The target is putative nuclease p44 from Clostridia.

Target sequence: MREKVIEQKLRIEVKAKGGLALKFTSPGMAGVPDRIVLTSDGRVYFVELKAPGKHLSPRQVKISCLLEKLGHKVWVIDCLEKVEEFVDEIYSP

Starting binder sequence: MMTAKAKVGDHTLTLEIEPVSPDELEIKIYDNGKPIMRLREFDDVKEAESRLKTAGKKAKIRLFAFDGSILEIDLANATIRLIN

Modelled complex:
């Protein structure tokens, strides 16, 4: 299963709930998460996408920790089931 | 294309929201002319712009500036304040 398939499911399901799953890059910071998810009520989630069996690099781990210390939630999604879990969790009443 | 500028201390922030094609929206934020954030959305650009403005009014993102300062960025208003 390729990372692109996981990315497409995330983007489609977030959009179905009224949000956006924006592709994120930062020229001044290597290892940032692949996506920023914005909900219609203004919540922000960072999402790192991985192909199954792949792990965060040490740089990605460091950046995720920094983002969490800044008050952001960072999710690692490596399969279609985790996409469903993420969407259910963030849109749970 | 939408643009906004703001100055906070030594930082001049620029926000650019540009539909680069009918199915691609690009959002760029610069700090003193250097890009610090780039966001891209594909597919329905008009719907994406609408959702960004709604969500962005409440969403704040914290990042490091190039000088190591922690910046809190409000996407909808291109406003910034220092955190530390």
């Amino acid at each position: 299963m390729r990372e692109k398939v996981i990315e497409q499911k995330l983007r489609i399901e977030v959009k179905a709930k009224g949000g956006l799953a924006l592709k994120f890059t930062s020229p001044g910071m290597a290892g940032v998460p692949d996506r920023i998810v914005l909900t219609s009520d203004g919540r922000v989630y960072f999402v790192e996408l991985k192909a199954p069996g792949k792990h965060l690099s040490p740089r990605q781990v460091k950046i995720s920790c920094l983002l969490e210390k800044l008050g952001h939630k960072v999710w690692v999604i490596d399969c279609l089931e985790k996409v469903e879990e993420f969407v259910d969790e963030i849109y749970s009443p | 294309m939408m643009t906004a500028k703001a100055k906070v201390g030594d930082h001049t922030l620029t926000l650019e929201i540009e539909p680069v094609s009918p199915d691609e929206l690009e959002i760029k934020i610069y700090d003193n002319g250097k890009p610090i954030m780039r966001l891209r959305e594909f597919d329905d650009v008009k719907e994406a712009e609408s959702r960004l403005k709604t969500a962005g009014k409440k969403a704040k993102i914290r990042l490091f500036a190039f000088d190591g300062s922690i910046l809190e960025i409000d996407l909808a208003n291109a406003t910034i304040r220092l955190i530390n």

All structures and binding effects here are computed, so they are presumably reasonable guesses, not measurements.

## Candidate 1

The sequence containing M37Q/R38Y/D43N is predicted to bind far more loosely than the starting design, which stays the template, the best design so far. In the template, binder strand 4 uses M37 to touch target F24 and R38 to pair backbones with target T25, while loop residue D43 forms salt bridges with target R11 and K15. The mutant cannot be placed reliably on the target. Losing both a hydrophobic contact and a charge may be responsible.

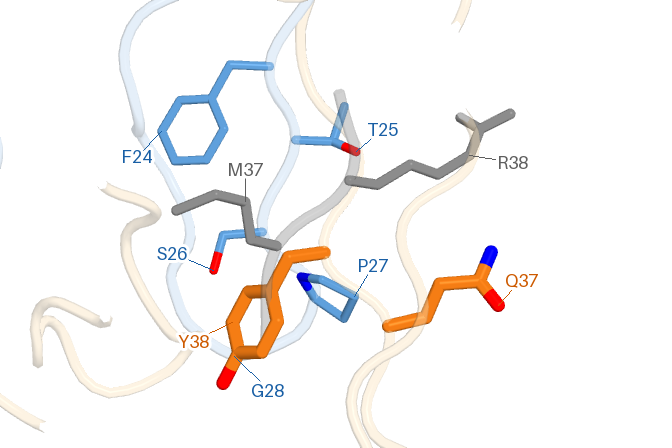
R38Y and M37Q laid onto the template's pose near target F24 to G28, with old side chains gray, new ones orange and target residues blue. These views use one predicted model apiece and draw its polar contacts as dashes; the description keeps to bonds found in a majority of the models.

## Candidate 2

Mutant E41Y shows enhanced predicted binding and becomes the template. This strand 4 position trades its salt bridge with target K15 for broader contact, keeping target L20 and adding R11, A21 and L22. An aromatic ring presumably suits this largely hydrophobic patch better than a carboxylate does.

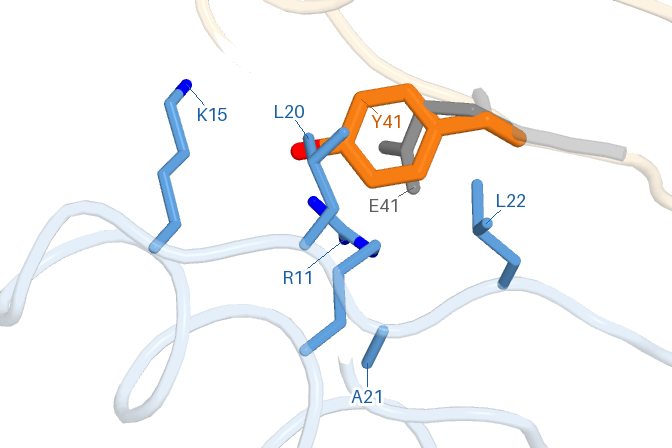
E41Y beside target R11, K15, L20, A21 and L22.

## Candidate 3

In the prediction, M37F/R38I renders the binder stickier toward the target, and both mutations join the template. Binder F37 keeps target F24 and also reaches S26 and M29. Binder I38 preserves the backbone pairing with target T25 and adds contact with P27. Both plausibly bury more nonpolar surface, but their contributions cannot be separated.

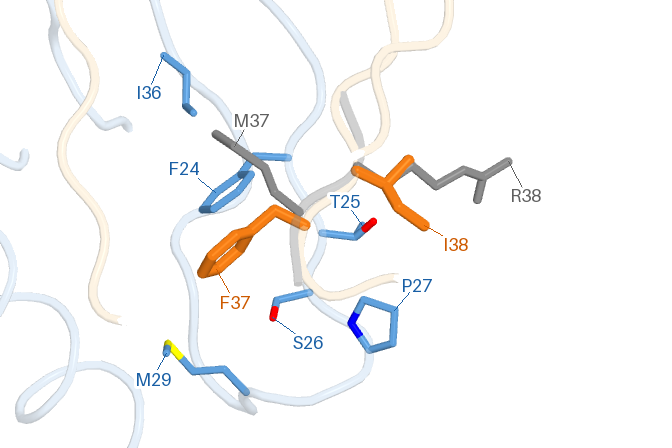
M37F/R38I near target F24, T25, S26, P27 and M29.

## Candidate 4

The P35F/T54L/K58Y variant is dropped, with far worse predicted binding. On strand 4, F35 meets target P27 more fully; in helix 1, position 54 still only grazes target S40; and loop position 58 shifts from target G42 to D41. Binder F37, I38 and Y41 lose target M29, P27 and A21, respectively, suggesting that the added bulk disturbs the existing fit.

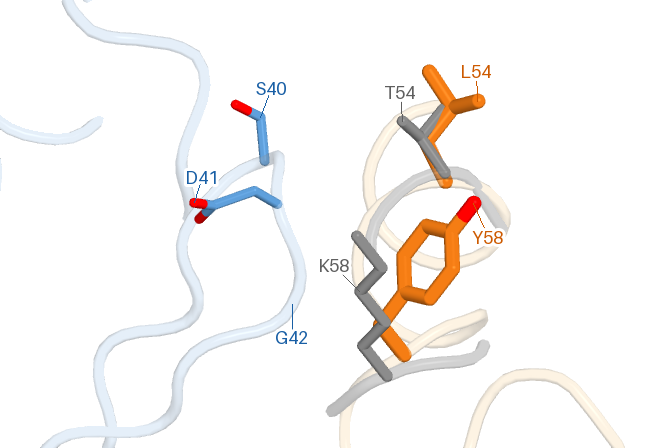
K58Y and T54L near target S40, D41 and G42.

## Candidate 5

In silico, the R51F variant's affinity is on par with the template's, so the mutation is not kept. In helix 1, R51 hydrogen-bonds to the backbone of target K15 and G19. Phenylalanine gives up those bonds but spreads across target G18 to L20 and L38 to S40. Wider packing may just offset the lost polar interactions.

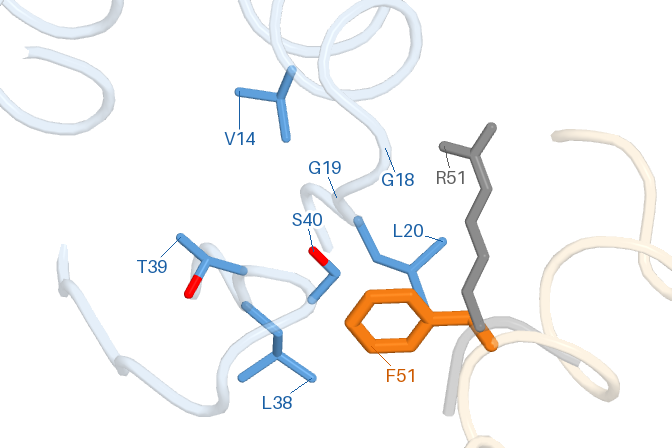
R51F between target G18 to L20 and L38 to S40.

## Candidate 6

After E47Y, the binder is expected to hold on about as tightly as the template, which stays. This helix 1 position exchanges a salt bridge with target K15 for hydrogen bonds to the backbone of target K15, G18 and G19. Binder R51 loses its own bond to target K15, so the two side chains may compete for one site.

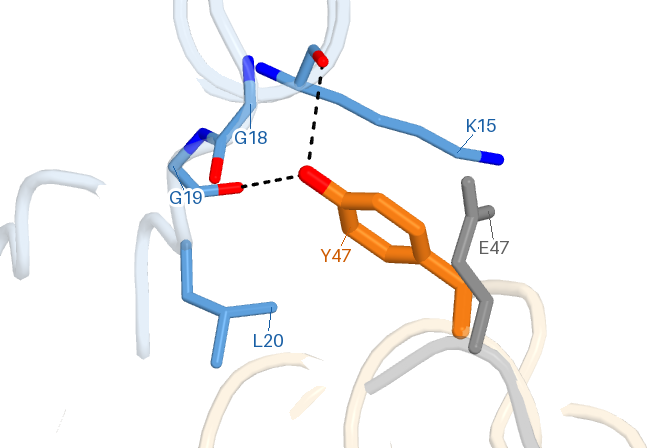
E47Y beside target K15, G18, G19 and L20.

## Candidate 7

The sequence containing I38L/I61T is predicted to bind more loosely and is set aside. Binder L38 keeps the backbone pairing but loses target P27. On strand 5, T61 still meets target V44, though with a smaller, more polar side chain, and neighboring R62 loses its packing against target L70 and H72. Either mutation could be costly.

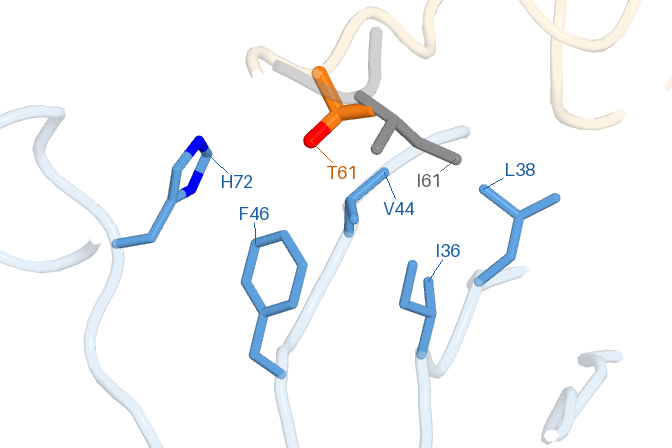
I61T near target I36, L38, V44, F46 and H72.

## Candidate 8

Mutant F37I/I38V shows diminished predicted binding, leaving the template unchanged. Binder V38 retains target T25 and P27, whereas I37 keeps only target F24, losing S26 and M29. This points to the reach of the aromatic ring, although valine's smaller surface may also matter.

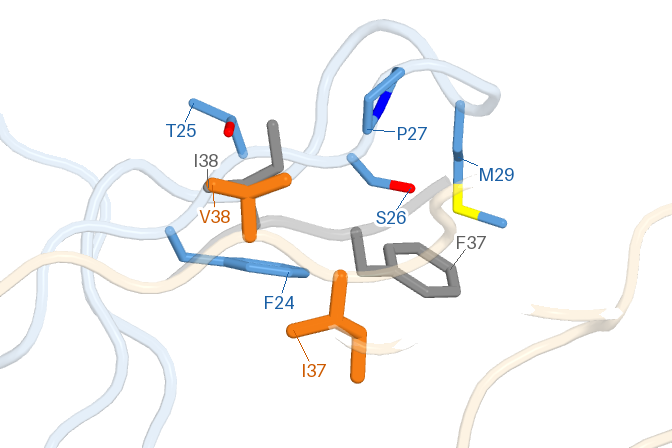
F37I/I38V beside target F24 to P27 and M29.

## Candidate 9

As modelled, L39I/R51F/A59L renders the binder far stickier, and all three mutations enter the template. Binder F51 again spans target G18 to L20 and L38 to S40, and loop residue L59 now reaches target L38 too. On strand 4, I39 keeps target L22 and F24 but releases I36. Binder G56 gains a backbone hydrogen bond with target S40.

R51F alone is neutral, so the gain appears to need at least one of its companions. One possibility is that F51 and L59 together enclose target L38 in a hydrophobic cluster.

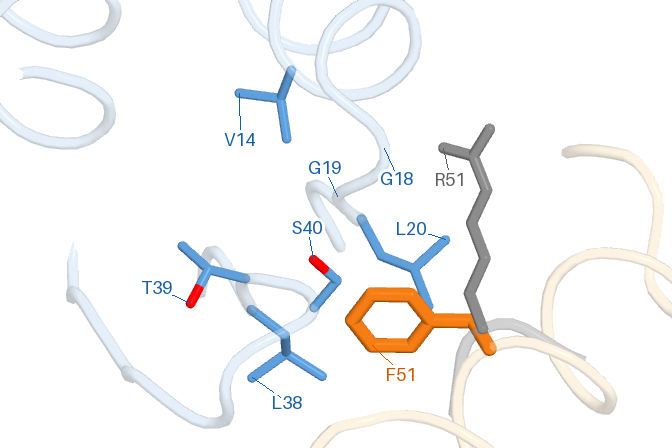
R51F among target V14, G18 to L20 and L38 to S40.

## Candidate 10

The L52F/A55I variant brings no predicted gain or loss and is not adopted. In helix 1, F52 rests against target L20 and L38, where leucine only brushes the latter. Loop position 55 stays on target S40, but binder G56 loses its hydrogen bond there, perhaps cancelling the extra packing.

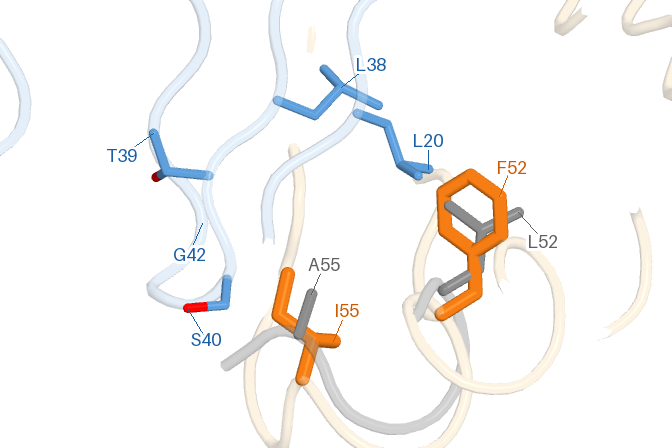
L52F/A55I near target L20, L38, T39, S40 and G42.

## Candidate 11

The A6T/P35V/A55I variant's computed affinity roughly matches that of the template, which is retained. Position 6, on strand 1, has no lasting target contact before or after, and V35 touches target P27 as proline does. Binder I55 adds target G42, while the bond from binder G56 again disappears.

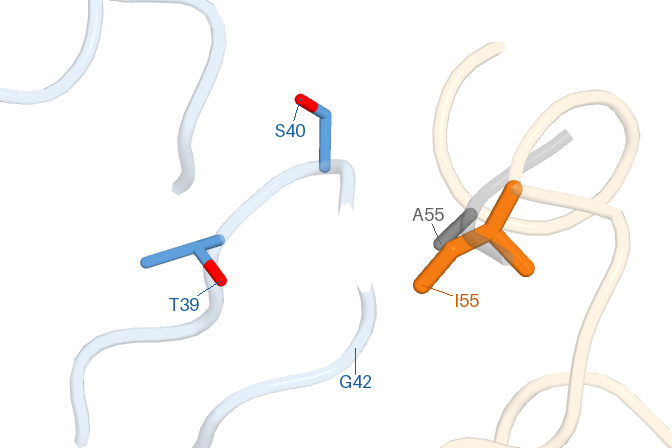
A55I beside target T39, S40 and G42.

## Candidate 12

After P35D, the binder is predicted to hold on far more loosely than the template, and the mutation is discarded. Proline lies against target P27, but aspartate hardly reaches it. A charged group is costly to strip of water, and a nonpolar ring offers no compensation, which may explain the large penalty.

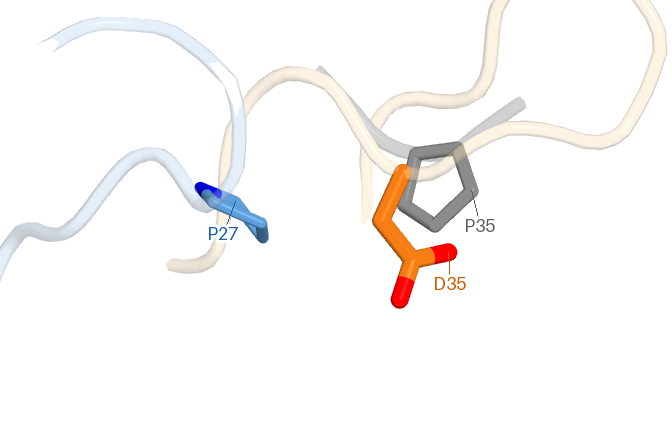
P35D beside target P27.

## Candidate 13

The sequence containing A55I/K58G binds with about unchanged predicted tightness, so the template stands. Binder I55 only skims target T39, S40 and G42, and G56 loses its bond to S40. Position 58 is marginal to target G42 with or without a side chain, suggesting that the lysine contributes little.

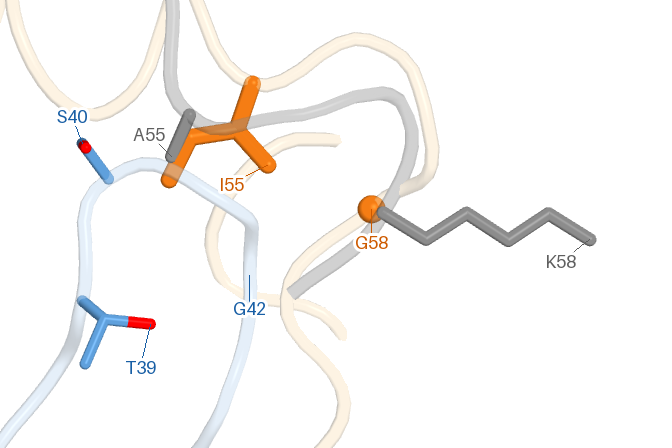
A55I/K58G near target T39, S40 and G42.

## Candidate 14

Mutant I38N/L63I shows reduced binding in the prediction and is not kept. Polar N38 still pairs with target T25 but loses another backbone bond to it, along with the P27 contact. On strand 5, position 63 exchanges solid contact with target F24 for glancing ones with F24, F46, L67 and L70. Hydrophobic fit seems to suffer at both sites.

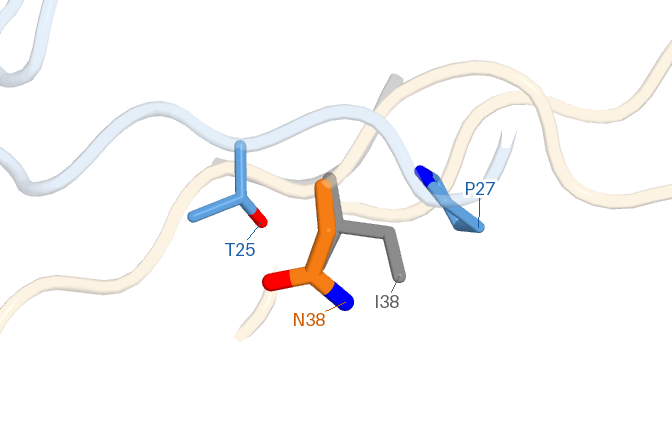
I38N beside target T25 and P27.

## Candidate 15

I38L/F42L/F51K is predicted to render the binder far less sticky, so the template stays. Binder L38 again misses target P27, and loop position 42 loses target K23. Binder K51 stays by target G18 to L20 but abandons L38 to S40. Packing thus shrinks in three places, and the losses probably add up.

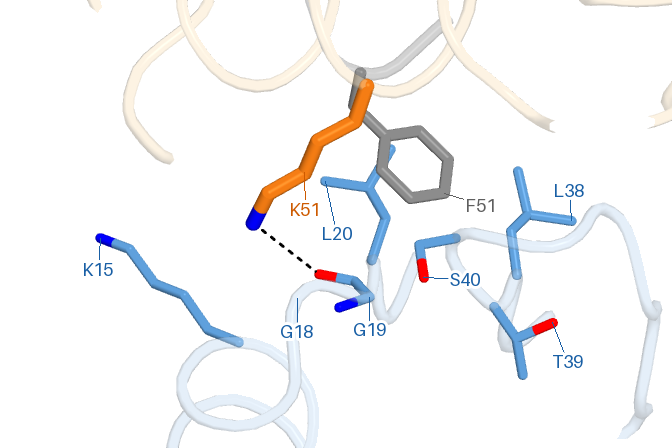
F51K near target K15, G18 to L20 and L38 to S40.

## Candidate 16

The Y41L/F42W variant is dropped, as its modelled binding is far worse. Binder L41 keeps target L20 and L22 but loses A21, while W42 still touches target K23. Losing the tyrosine ring or accommodating tryptophan may hurt, but these modest contact changes do not explain so large a decline.

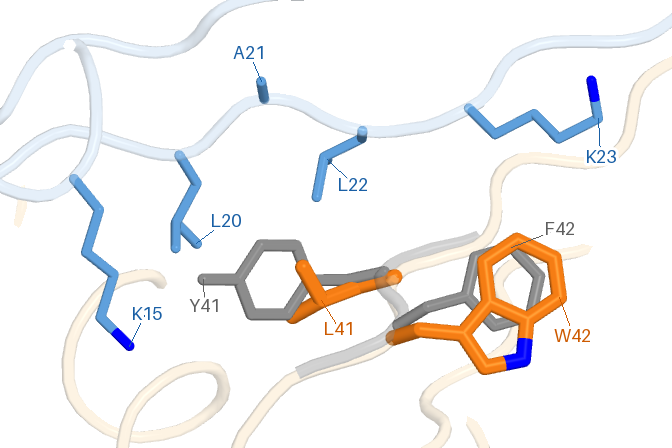
Y41L/F42W beside target K15 and L20 to K23.

## Candidate 17

In silico, the P35V variant's affinity is level with the template's, and the mutation is not adopted. Valine preserves the contact with target P27, suggesting that another compact, nonpolar residue can stand in for proline.

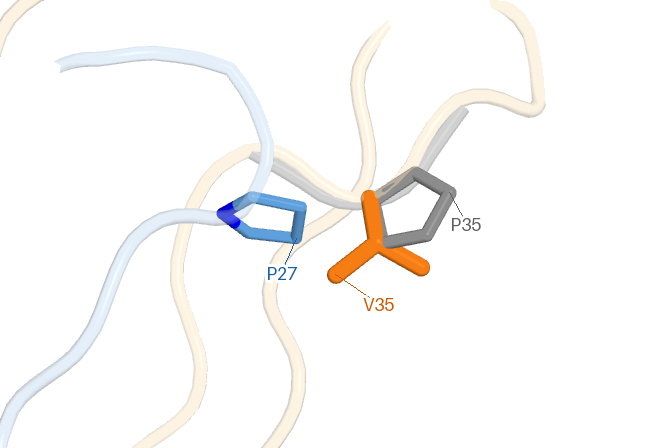
P35V beside target P27.

## What the target favors

The best design overall is candidate 9, which carries M37F/R38I/L39I/E41Y/R51F/A59L and is predicted to bind far better than the start.

Final binder sequence: MMTAKAKVGDHTLTLEIEPVSPDELEIKIYDNGKPIFIIRYFDDVKEAESFLKTAGKKLKIRLFAFDGSILEIDLANATIRLIN

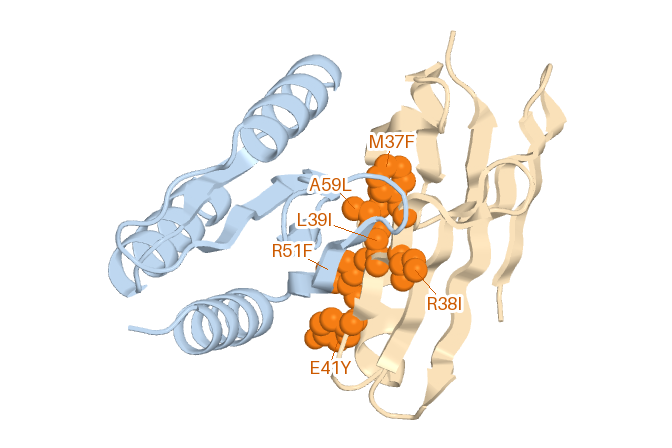
The final complex, with the target pale blue, the binder pale orange and side chains that differ from the start as orange spheres.

The predictions favor a binder whose strand 4 pairs with the backbone of target K23 and T25 and covers the adjacent surface with hydrophobic side chains. That means proline or valine at binder position 35, phenylalanine at 37, isoleucine at 38, an aliphatic residue at 39 and tyrosine at 41. They also favor binder F51 and L59 around target L38, a benefit seen only together with I39. The best design retains F42 against target K23, D43 and E47 as acidic partners for target K15, and hydrophobic I61 and L63 on strand 5.

The predictions argue against aspartate at binder position 35 and, less certainly because the mutations come in groups, against replacing F37, I38, Y41 or F42, or placing lysine at 51 or threonine at 61. Extra bulk at 47, 52 and 55 brings no predicted benefit in the variants tried.